# Shaping a Minibinder to the Strands of a DUF2777 Protein

A methionine on an exposed strand anchors the description of this binding site, with a second methionine and several aromatic residues on neighboring strands and polar loops at the margins. The target is a DUF2777 domain-containing protein from Anoxybacillus, and the sequence used may be just one of its domains. The binder is a helical minibinder of 66 residues. Every complex described here is a computational model, and every binding outcome is a prediction rather than a measurement.

Target sequence: MDRLTTLRAQKRAYIYGVVEQVNGEWIFFDEDDDAHELTSLPEEVELFRFGQWIKGWLGEHGDIYISERYALKNGDRLRYMKPLSHAYEQWLAQLPDHAFFHFIHLINEWHFSVYDCLYCYNYMLFSESGVNFLMFDNSLDMCNVQHYFDGNEHRFELTLQTGKKKMIGVQLDH

Starting binder sequence: NEEAEELIRHLSKLLERTGELSEDFLDNIFVTLTASGMTDEEIGAILQLAYERMQERQARKARYRR

Modelled complex:
């Protein structure tokens, strides 16, 4: 299994919502009923039409450019790829393959996705050994992740909000 | 700042669902945010605001449903 296949299988890669014009302004309402100005979304979005998600680019004043200009209507469904912070993207990229796959397996056992990260302190940018800290929220639970690294050795410790812990140590083989 | 507000939002929703957070989880939040340069006072304020926001949401739901 490679990284791309693994990432494609992760849940909650997209933020979903419905758009509505309120007092002349287009508002995106996500699944938590949080309201966002449409202009705060990434430019690349997907519009649900004809039973499928169609890639497009947000324009001005409620337009989306798919193969042509499309004017939004109340109730139209949009989604966009959840943005990941630079620190977290670098953290994922810096993990060796075995640590990467073991980490993903570890969080998936507790129903967290790679895309559930809301906080990442990445010390690997500055040192070959130390501890990194992450926080995840899958909308039901939160967990803290402590990542101990020392050269090619990696250890992950997850702690749920209940205090339940799970740990895995990985020695790299490359 | 935006990271603190986002954390308050996530924690308030979690508290509303579960009612409590373990000491181990809270200790890990403190360690994490301290590593990022926050003071104990700033971290305590985040946790207090999350709790207050959770209580405000519960009070609104109780009134609305009665």
């Amino acid at each position: 299994m490679d990284r791309l296949t693994t990432l494609r299988a992760q849940k909650r890669a997209y933020i979903y919502g419905v758009v509505e014009q309120v007092n002349g302004e287009w508002i995106f309402f996500d699944e938590d009923d949080d309201a966002h100005e449409l202009t705060s979304l990434p430019e690349e979005v997907e519009l649900f039409r004809f039973g499928q998600w169609i890639k497009g680019w947000l324009g001005e004043h409620g337009d989306i450019y798919i193969s042509e200009r499309y004017a939004l209507k109340n109730g139209d469904r949009l989604r966009y790829m959840k943005p990941l912070s630079h620190a977290y993207e670098q953290w994922l990229a810096q993990l060796p393959d075995h640590a990467f796959f073991h980490f993903i397996h570890l969080i998936n056992e507790w129903h967290f996705s790679v895309y559930d990260c809301l906080y990442c302190y990445n010390y690997m940018l500055f040192s070959e050994s130390g501890v990194n800290f992450l926080m995840f929220d899958n909308s039901l639970d939160m967990c803290n992740v402590q990542h101990y690294f020392d050269g090619n050795e990696h250890r992950f410790e997850l702690t749920l909000q209940t205090g339940k812990k799970k740990m895995i140590g990985v020695q790299l083989d490359h | 700042n935006e990271e603190a507000e986002e954390l308050i939002r996530h924690l308030s929703k979690l508290l509303e669902r579960t009612g409590e957070l373990s000491e181990d989880f809270l200790d890990n939040i403190f360690v994490t945010l301290t590593a990022s340069g926050m003071t104990d006072e700033e971290i305590g304020a985040i946790l207090q605001l999350a709790y207050e926001r959770m209580q405000e949401r519960q009070a609104r739901k109780a009134r609305y449903r009665r």

In the starting model, the binder's L11, L14 and F25 gather around that methionine, the target's M142. Helix 1 also reaches the target's acidic D32, D34 and D137, the following loop runs beside the target's Q161, and helix 2 lies across the target's Y119, Y121, F133 and M135. Each trial mutates the best design so far, called the parent, and is compared with it. All mutations are in the binder.

## Trial 1: L11→Q

Variant L11→Q is predicted to behave as a severely compromised binder. L11, in helix 1, rests against the target's M142, whereas glutamine finds no lasting partner. The binder settles into a different position, gaining some helix 2 contacts but separating its H10 from the target's L118 and D137. A polar amide is probably a poor substitute for leucine beside a nonpolar methionine. The parent is retained.

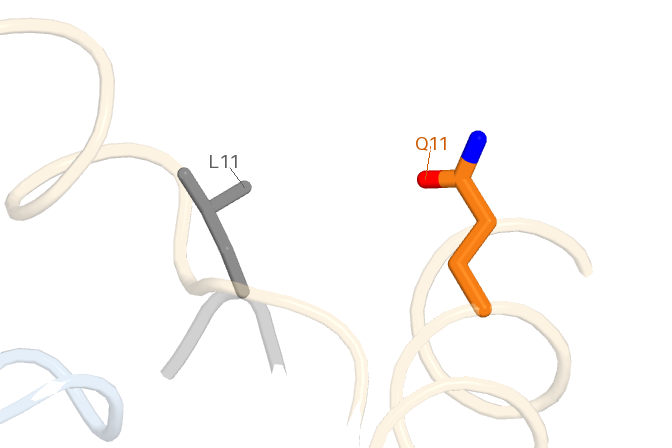
L11→Q, with the old binder laid onto the new pose and no target residue near enough to draw; in the close-ups, old side chains are gray, new ones orange and target residues blue. Each close-up shows one of several predicted models, with close polar atoms joined by dashes; the description keeps to bonds found in a majority of the models.

## Trial 2: N28→T

It seems that N28→T, when placed in the parent, is favorable to predicted binding. In helix 2, the asparagine touches the target's N144 and hydrogen-bonds to Q146 and T159. Threonine gives up those bonds and sits against N144 and T159. The target's N144 also exchanges its contacts with the binder's F25 for a hydrogen bond with the binder's T32. The compact threonine may simply fit these strands better. This variant becomes the parent.

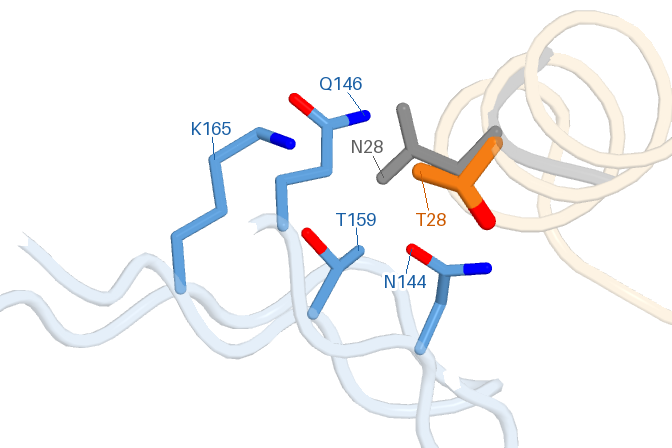
N28→T with the target's N144, Q146, T159 and K165.

## Trial 3: S36→G

Against the parent, the S36→G variant ties on predicted affinity. The helix 2 serine hydrogen-bonds to the target's Y119, while glycine only grazes Y119 and Y121. That bond apparently contributes little, perhaps because water can satisfy the same hydroxyl groups. The mutation is not carried forward.

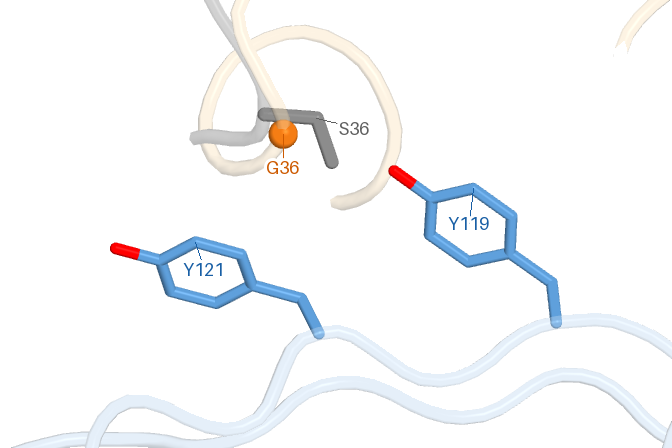
S36→G with the target's Y119 and Y121.

## Trial 4: L14→T

L14→T is probably a neutral change, according to the models. Threonine preserves this helix 1 position's contacts with the target's M142 and Q161, and the binder's H10 now also reaches M142. The neighboring histidine may make up for the smaller side chain. The parent keeps leucine.

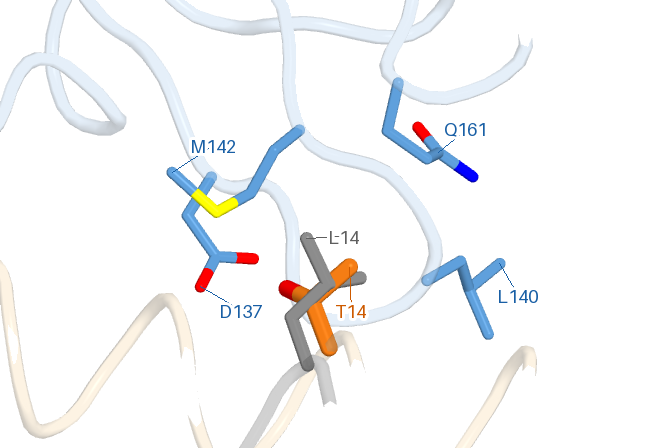
L14→T with the target's D137, L140, M142 and Q161.

## Trial 5: V31→I

Variant V31→I is modelled as a binder equivalent to the parent. Both residues lean from helix 2 onto the target's F133. Either offers a suitable nonpolar surface for the ring, and the additional carbon finds no new partner. Valine stays.

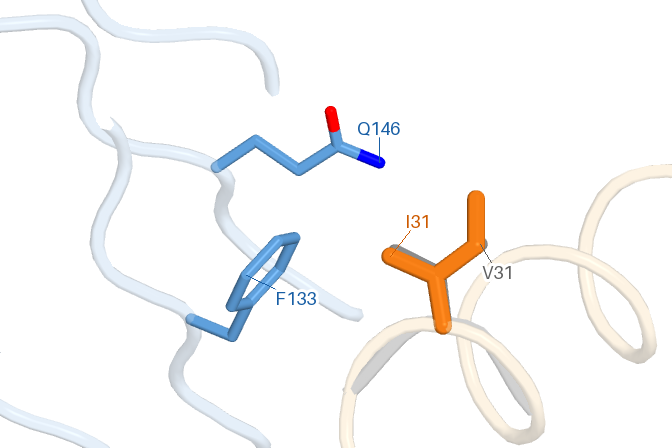
V31→I with the target's F133 and Q146.

## Trial 6: L14→I

It seems from the prediction that L14→I is unfavorable to binding. Isoleucine still meets the target's M142 and Q161 and adds D141, while the binder's L21 regains contact with Q161. These contacts do not explain the loss. Nor does branching near the backbone suffice as a reason, since the tolerated threonine shares that feature. The parent is unchanged.

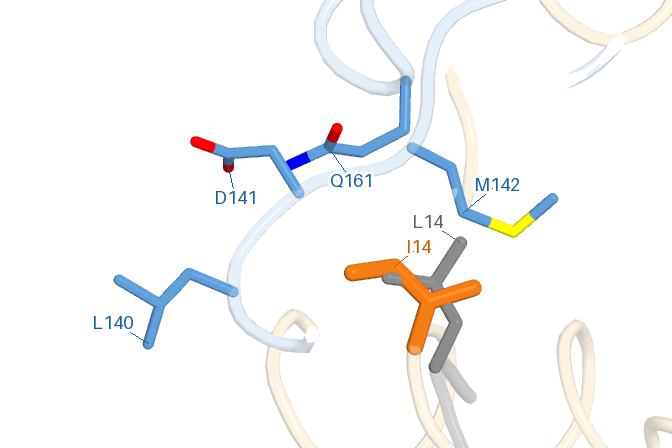
L14→I with the target's L140, D141, M142 and Q161.

## Trial 7: T32→S and Y64→F

The variant carrying T32→S and Y64→F ties with the parent on predicted affinity. T32, in helix 2, lies against the target's Y119, F133 and M135 and hydrogen-bonds to N144. Serine keeps only F133, but the binder's T28 picks up a bond to N144, which may compensate. Position 64, in helix 3, has no persistent target contact with either ring. Neither mutation is kept.

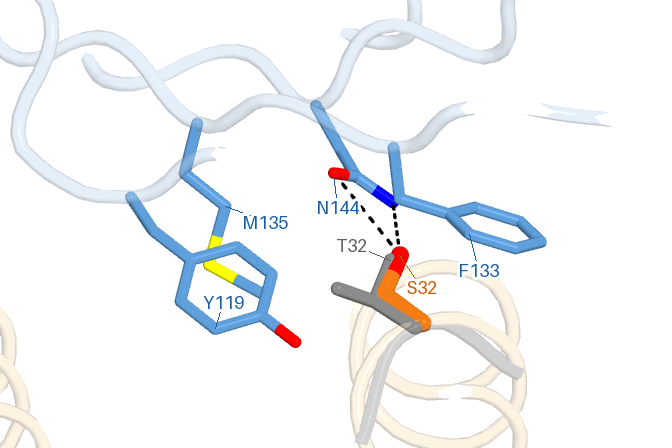
T32→S with the target's Y119, F133, M135 and N144.

## Trial 8: R17→H and S22→R

Together, R17→H and S22→R are expected to give a much worse binder. R17, in helix 1, forms a salt bridge with the target's D137 and hydrogen-bonds to the backbone of S139 and L140. The shorter, largely uncharged histidine merely brushes L140.

In the binder's loop, S22 bonds to the backbone of the target's Q161 and G163, partly through its own backbone. Arginine stays against the target's T162 and bonds to that residue's backbone instead. Either disrupted network could account for the decline, and the pair is discarded.

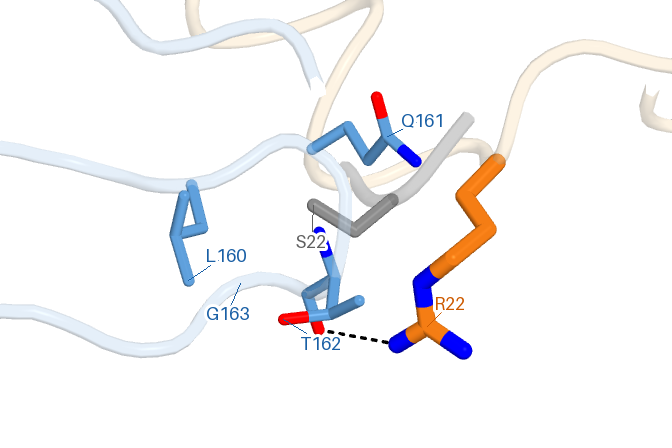
S22→R with the target's L160, Q161, T162 and G163.

## Trial 9: K13→N and I29→W

The variant with K13→N and I29→W is predicted to be a badly compromised binder. K13, in helix 1, forms salt bridges with the target's D32 and D34, which the short, neutral asparagine cannot replace. In helix 2, tryptophan meets the target's M135 as isoleucine does, but nearby contacts rearrange: the target's N144 engages the binder's F25 and T28 in place of T32. Lost charge pairing, excess bulk or both may be responsible. The parent stands.

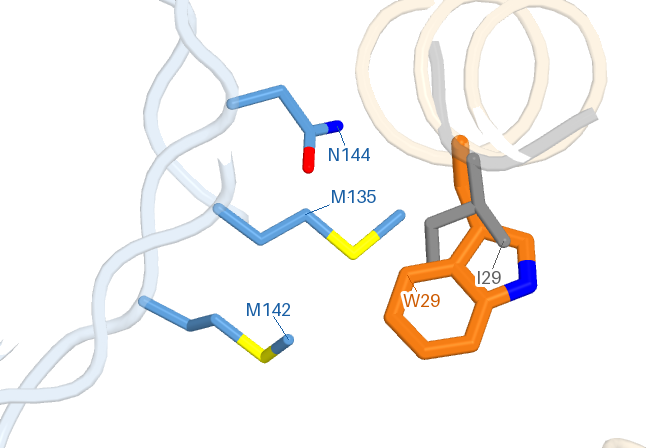
I29→W with the target's M135, M142 and N144.

## Trial 10: T32→G and M38→Y

It seems that T32→G and M38→Y, placed together in the parent, favor predicted binding. Glycine surrenders the threonine's contacts, retaining only a faint touch on the target's F133. In the loop after helix 2, M38 has no regular partner, whereas tyrosine lies against the target's Y119.

The binder's L7 also reaches Y119 and its F25 recovers the target's N144, while its V31 and A35 leave the target's aromatic rings. The new ring contact and the room freed at position 32 may allow a better seating, but neither mutation is tested alone. Both enter the new parent.

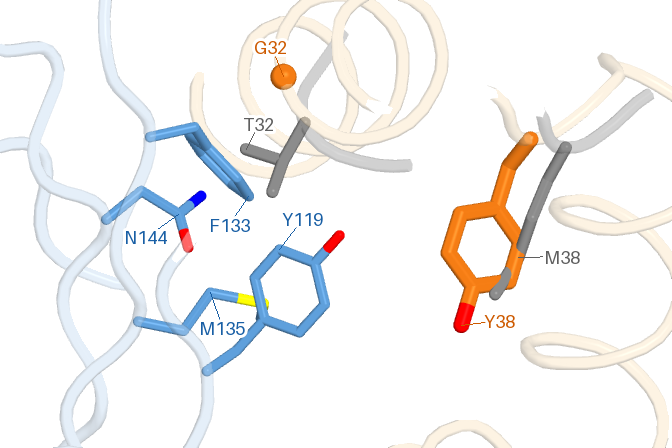
T32→G and M38→Y with the target's Y119, F133, M135 and N144.

## Trial 11: S22→Y and Y38→F

Against the parent, the variant with S22→Y and Y38→F loses on predicted affinity. Tyrosine at 22 still touches the target's T162 but lacks the serine's hydrogen bonds to the Q161 and G163 backbone. Phenylalanine at 38 preserves the contact with the target's Y119. The broken loop bonds are the likelier cause, although the missing hydroxyl at 38 cannot be excluded. Neither mutation is adopted.

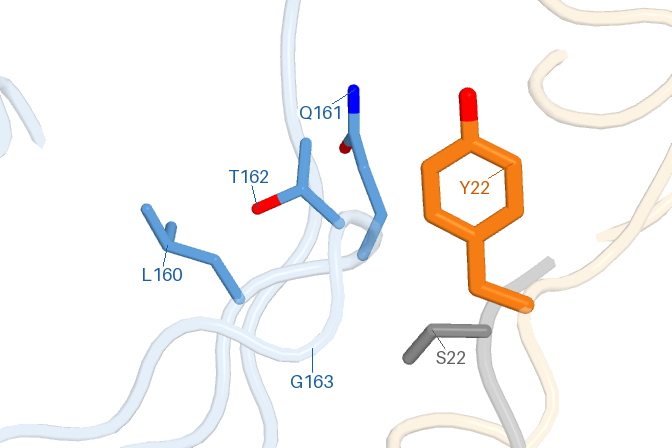
S22→Y with the target's L160, Q161, T162 and G163.

## Trial 12: I29→T

The models mark I29→T as a probably neutral change. This helix 2 position trades a nonpolar contact with the target's M135 for a hydrogen bond to N144, while the binder's T28 stops resting against N144. The gains and losses appear to balance, and isoleucine remains.

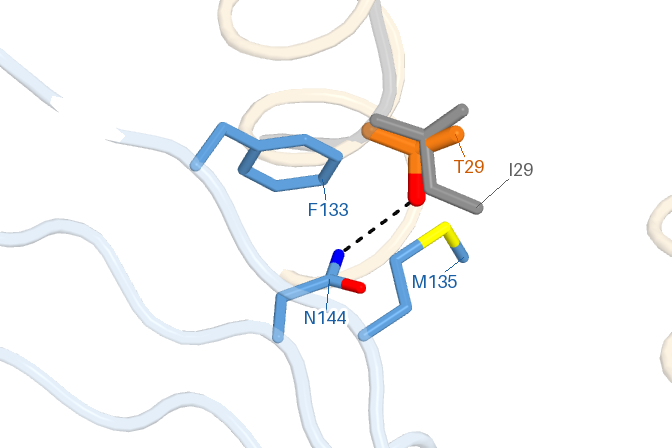
I29→T with the target's F133, M135 and N144.

## Trial 13: T18→S and I29→T

The variant combining T18→S and I29→T is predicted to behave like the parent. In helix 1, T18 only skims the target's Q161, whereas serine hydrogen-bonds to it. T29 again exchanges the target's M135 for N144, and the binder's T28 loses its close fit against N144 and T159. Since I29→T is neutral alone, the serine's bond seems to add little. The parent is retained.

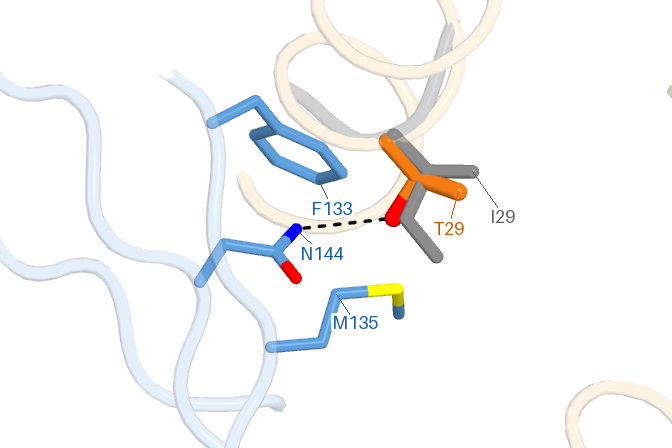
I29→T with the target's F133, M135 and N144.

## Trial 14: L14→T

It seems that L14→T, placed in the current parent, is inconsequential for predicted binding. Threonine keeps the target's M142 and Q161 but loses D141. The binder's H10 and T18 close in on M142 and Q161, respectively, again suggesting that neighbors can cover for a smaller residue. Leucine is kept.

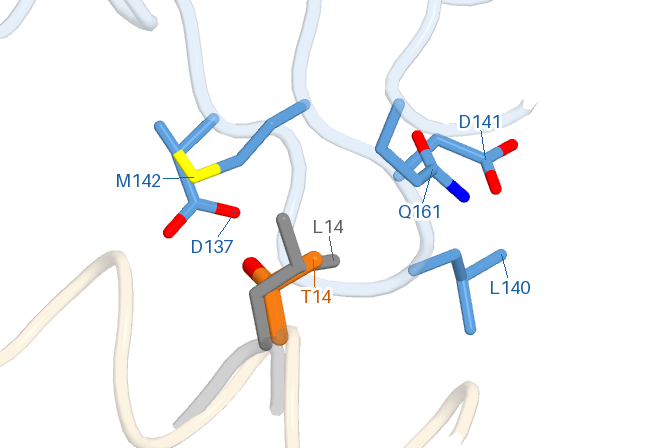
L14→T with the target's D137, L140, D141, M142 and Q161.

## Trial 15: D24→A

Against the parent, the D24→A variant ties on computed affinity. Both side chains, near the start of helix 2, make only glancing contact with the target's T159, G163 and K165. The aspartate forms no salt bridge with that lysine, so its charge probably matters little. The mutation is dropped.

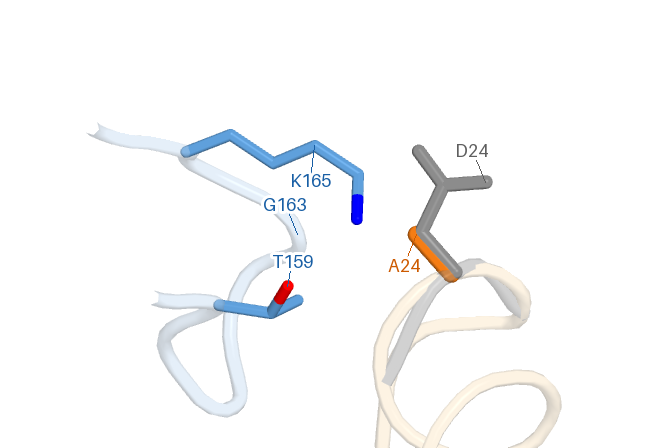
D24→A with the target's T159, G163 and K165.

## Trial 16: R66→Q

R66→Q is probably neutral for predicted binding. Neither arginine nor glutamine at the binder's C-terminus stays in contact with the target, so removing the charge leaves the interface as it is. The parent keeps arginine.

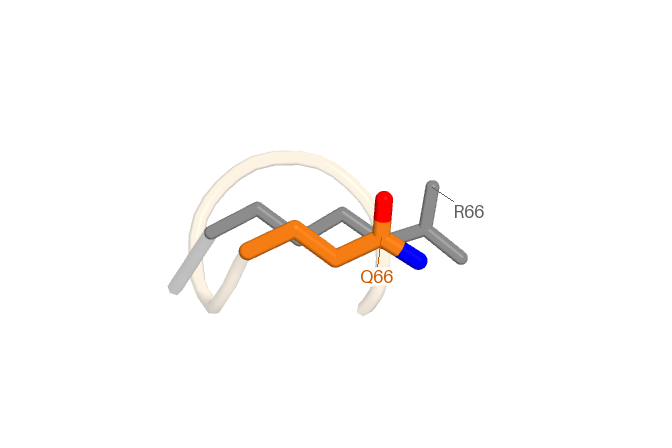
R66→Q, with no target residue near enough to draw.

## Trial 17: L21→I

Variant L21→I is expected to bind about as well as the parent. Isoleucine turns this loop position's slight touch on the target's Q161 into a fuller contact. The binder's R9 gains a salt bridge with the target's D32, while its L14 loses the target's D141. These peripheral adjustments seem to bring no net benefit, and leucine stays.

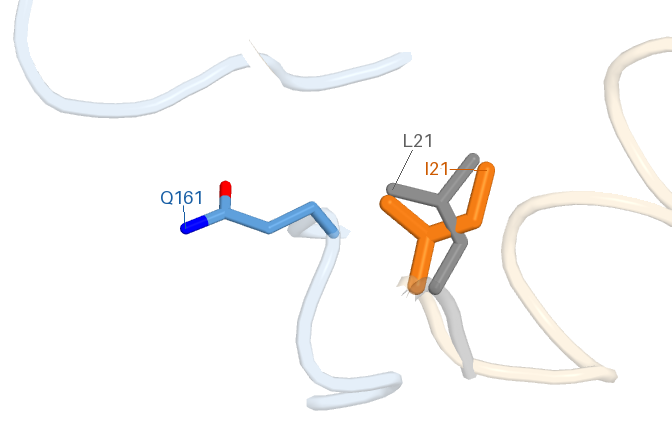
L21→I with the target's Q161.

## Trial 18: F25→N

It seems that F25→N is unfavorable to binding in the model. From helix 2, the phenylalanine spans the target's M142, C143, N144, L160 and Q161, and its backbone hydrogen-bonds to N144. Asparagine retains M142 and bonds to Q161, but the binder moves on the surface. Its L7 leaves the target's M135, its H10 leaves the target's D137, and its E16 approaches the like-charged D34 of the target. A small amide probably cannot seat the helix as the broad ring does. The parent is retained.

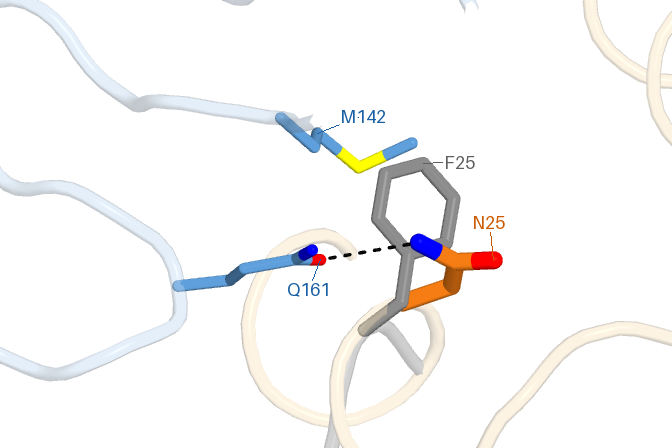
F25→N with the target's M142 and Q161, the old binder laid onto the new pose.

## Trial 19: L14→T and T18→S

Against the parent, the variant with L14→T and T18→S ties on predicted affinity. T14 keeps the target's M142 and Q161 while losing D141, and S18 again hydrogen-bonds to Q161. The binder's T28 no longer rests against the target's N144. As in the earlier trials of these helix 1 mutations, the exchanges appear to offer no advantage, and neither is kept.

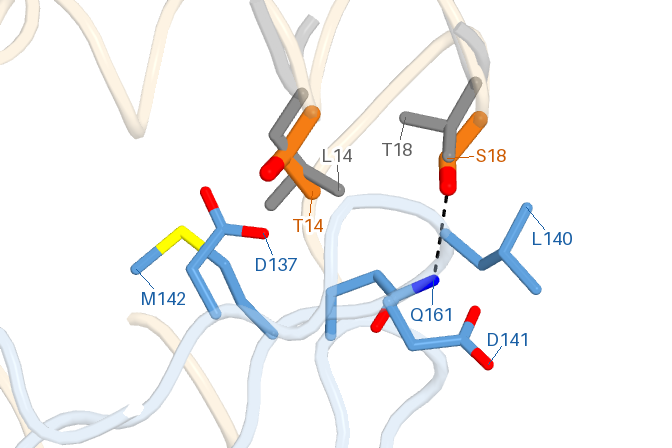
L14→T and T18→S with the target's D137, L140, D141, M142 and Q161.

## The resulting design

The best design is the variant from trial 10, carrying N28→T, T32→G and M38→Y. It is predicted to bind far better than the starting design, and its interface is modelled with confidence.

Final binder sequence: NEEAEELIRHLSKLLERTGELSEDFLDTIFVGLTASGYTDEEIGAILQLAYERMQERQARKARYRR

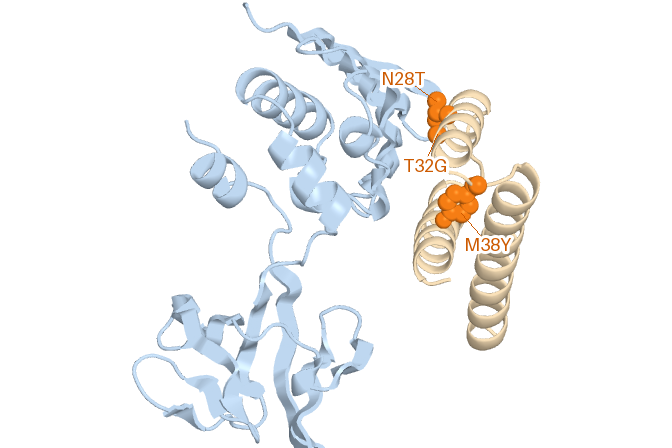
The whole final complex, with the target pale blue, the binder pale orange and the side chains that differ from the start as orange spheres.

## What the target asks of a binder

The predictions favor nonpolar cover for the target's M142, supplied by leucine at binder position 11 and phenylalanine at 25. A polar amide at either position displaces the binder and weakens predicted binding. Position 14 accepts leucine or threonine but fares worse with isoleucine.

Along helix 2 and the following loop, the models favor threonine at 28, facing the target's N144, Q146 and T159, and the combination of glycine at 32 with tyrosine at 38. That tyrosine joins the binder's E3, L7, L33 and S36 around the target's Y119. Position 29 accepts isoleucine or threonine.

At the polar margins, the predictions support keeping lysine at 13 for the target's D32 and D34, arginine at 17 for its D137 and the backbone of S139 and L140, and serine at 22 for the backbone of its Q161 and G163. This evidence comes only from paired mutations, as does the caution against tryptophan at 29 and large residues at 22. The mutations tried at binder positions 18, 21, 24, 31, 36, 64 and 66 make little predicted difference, so an added contact at these positions should not be assumed to help.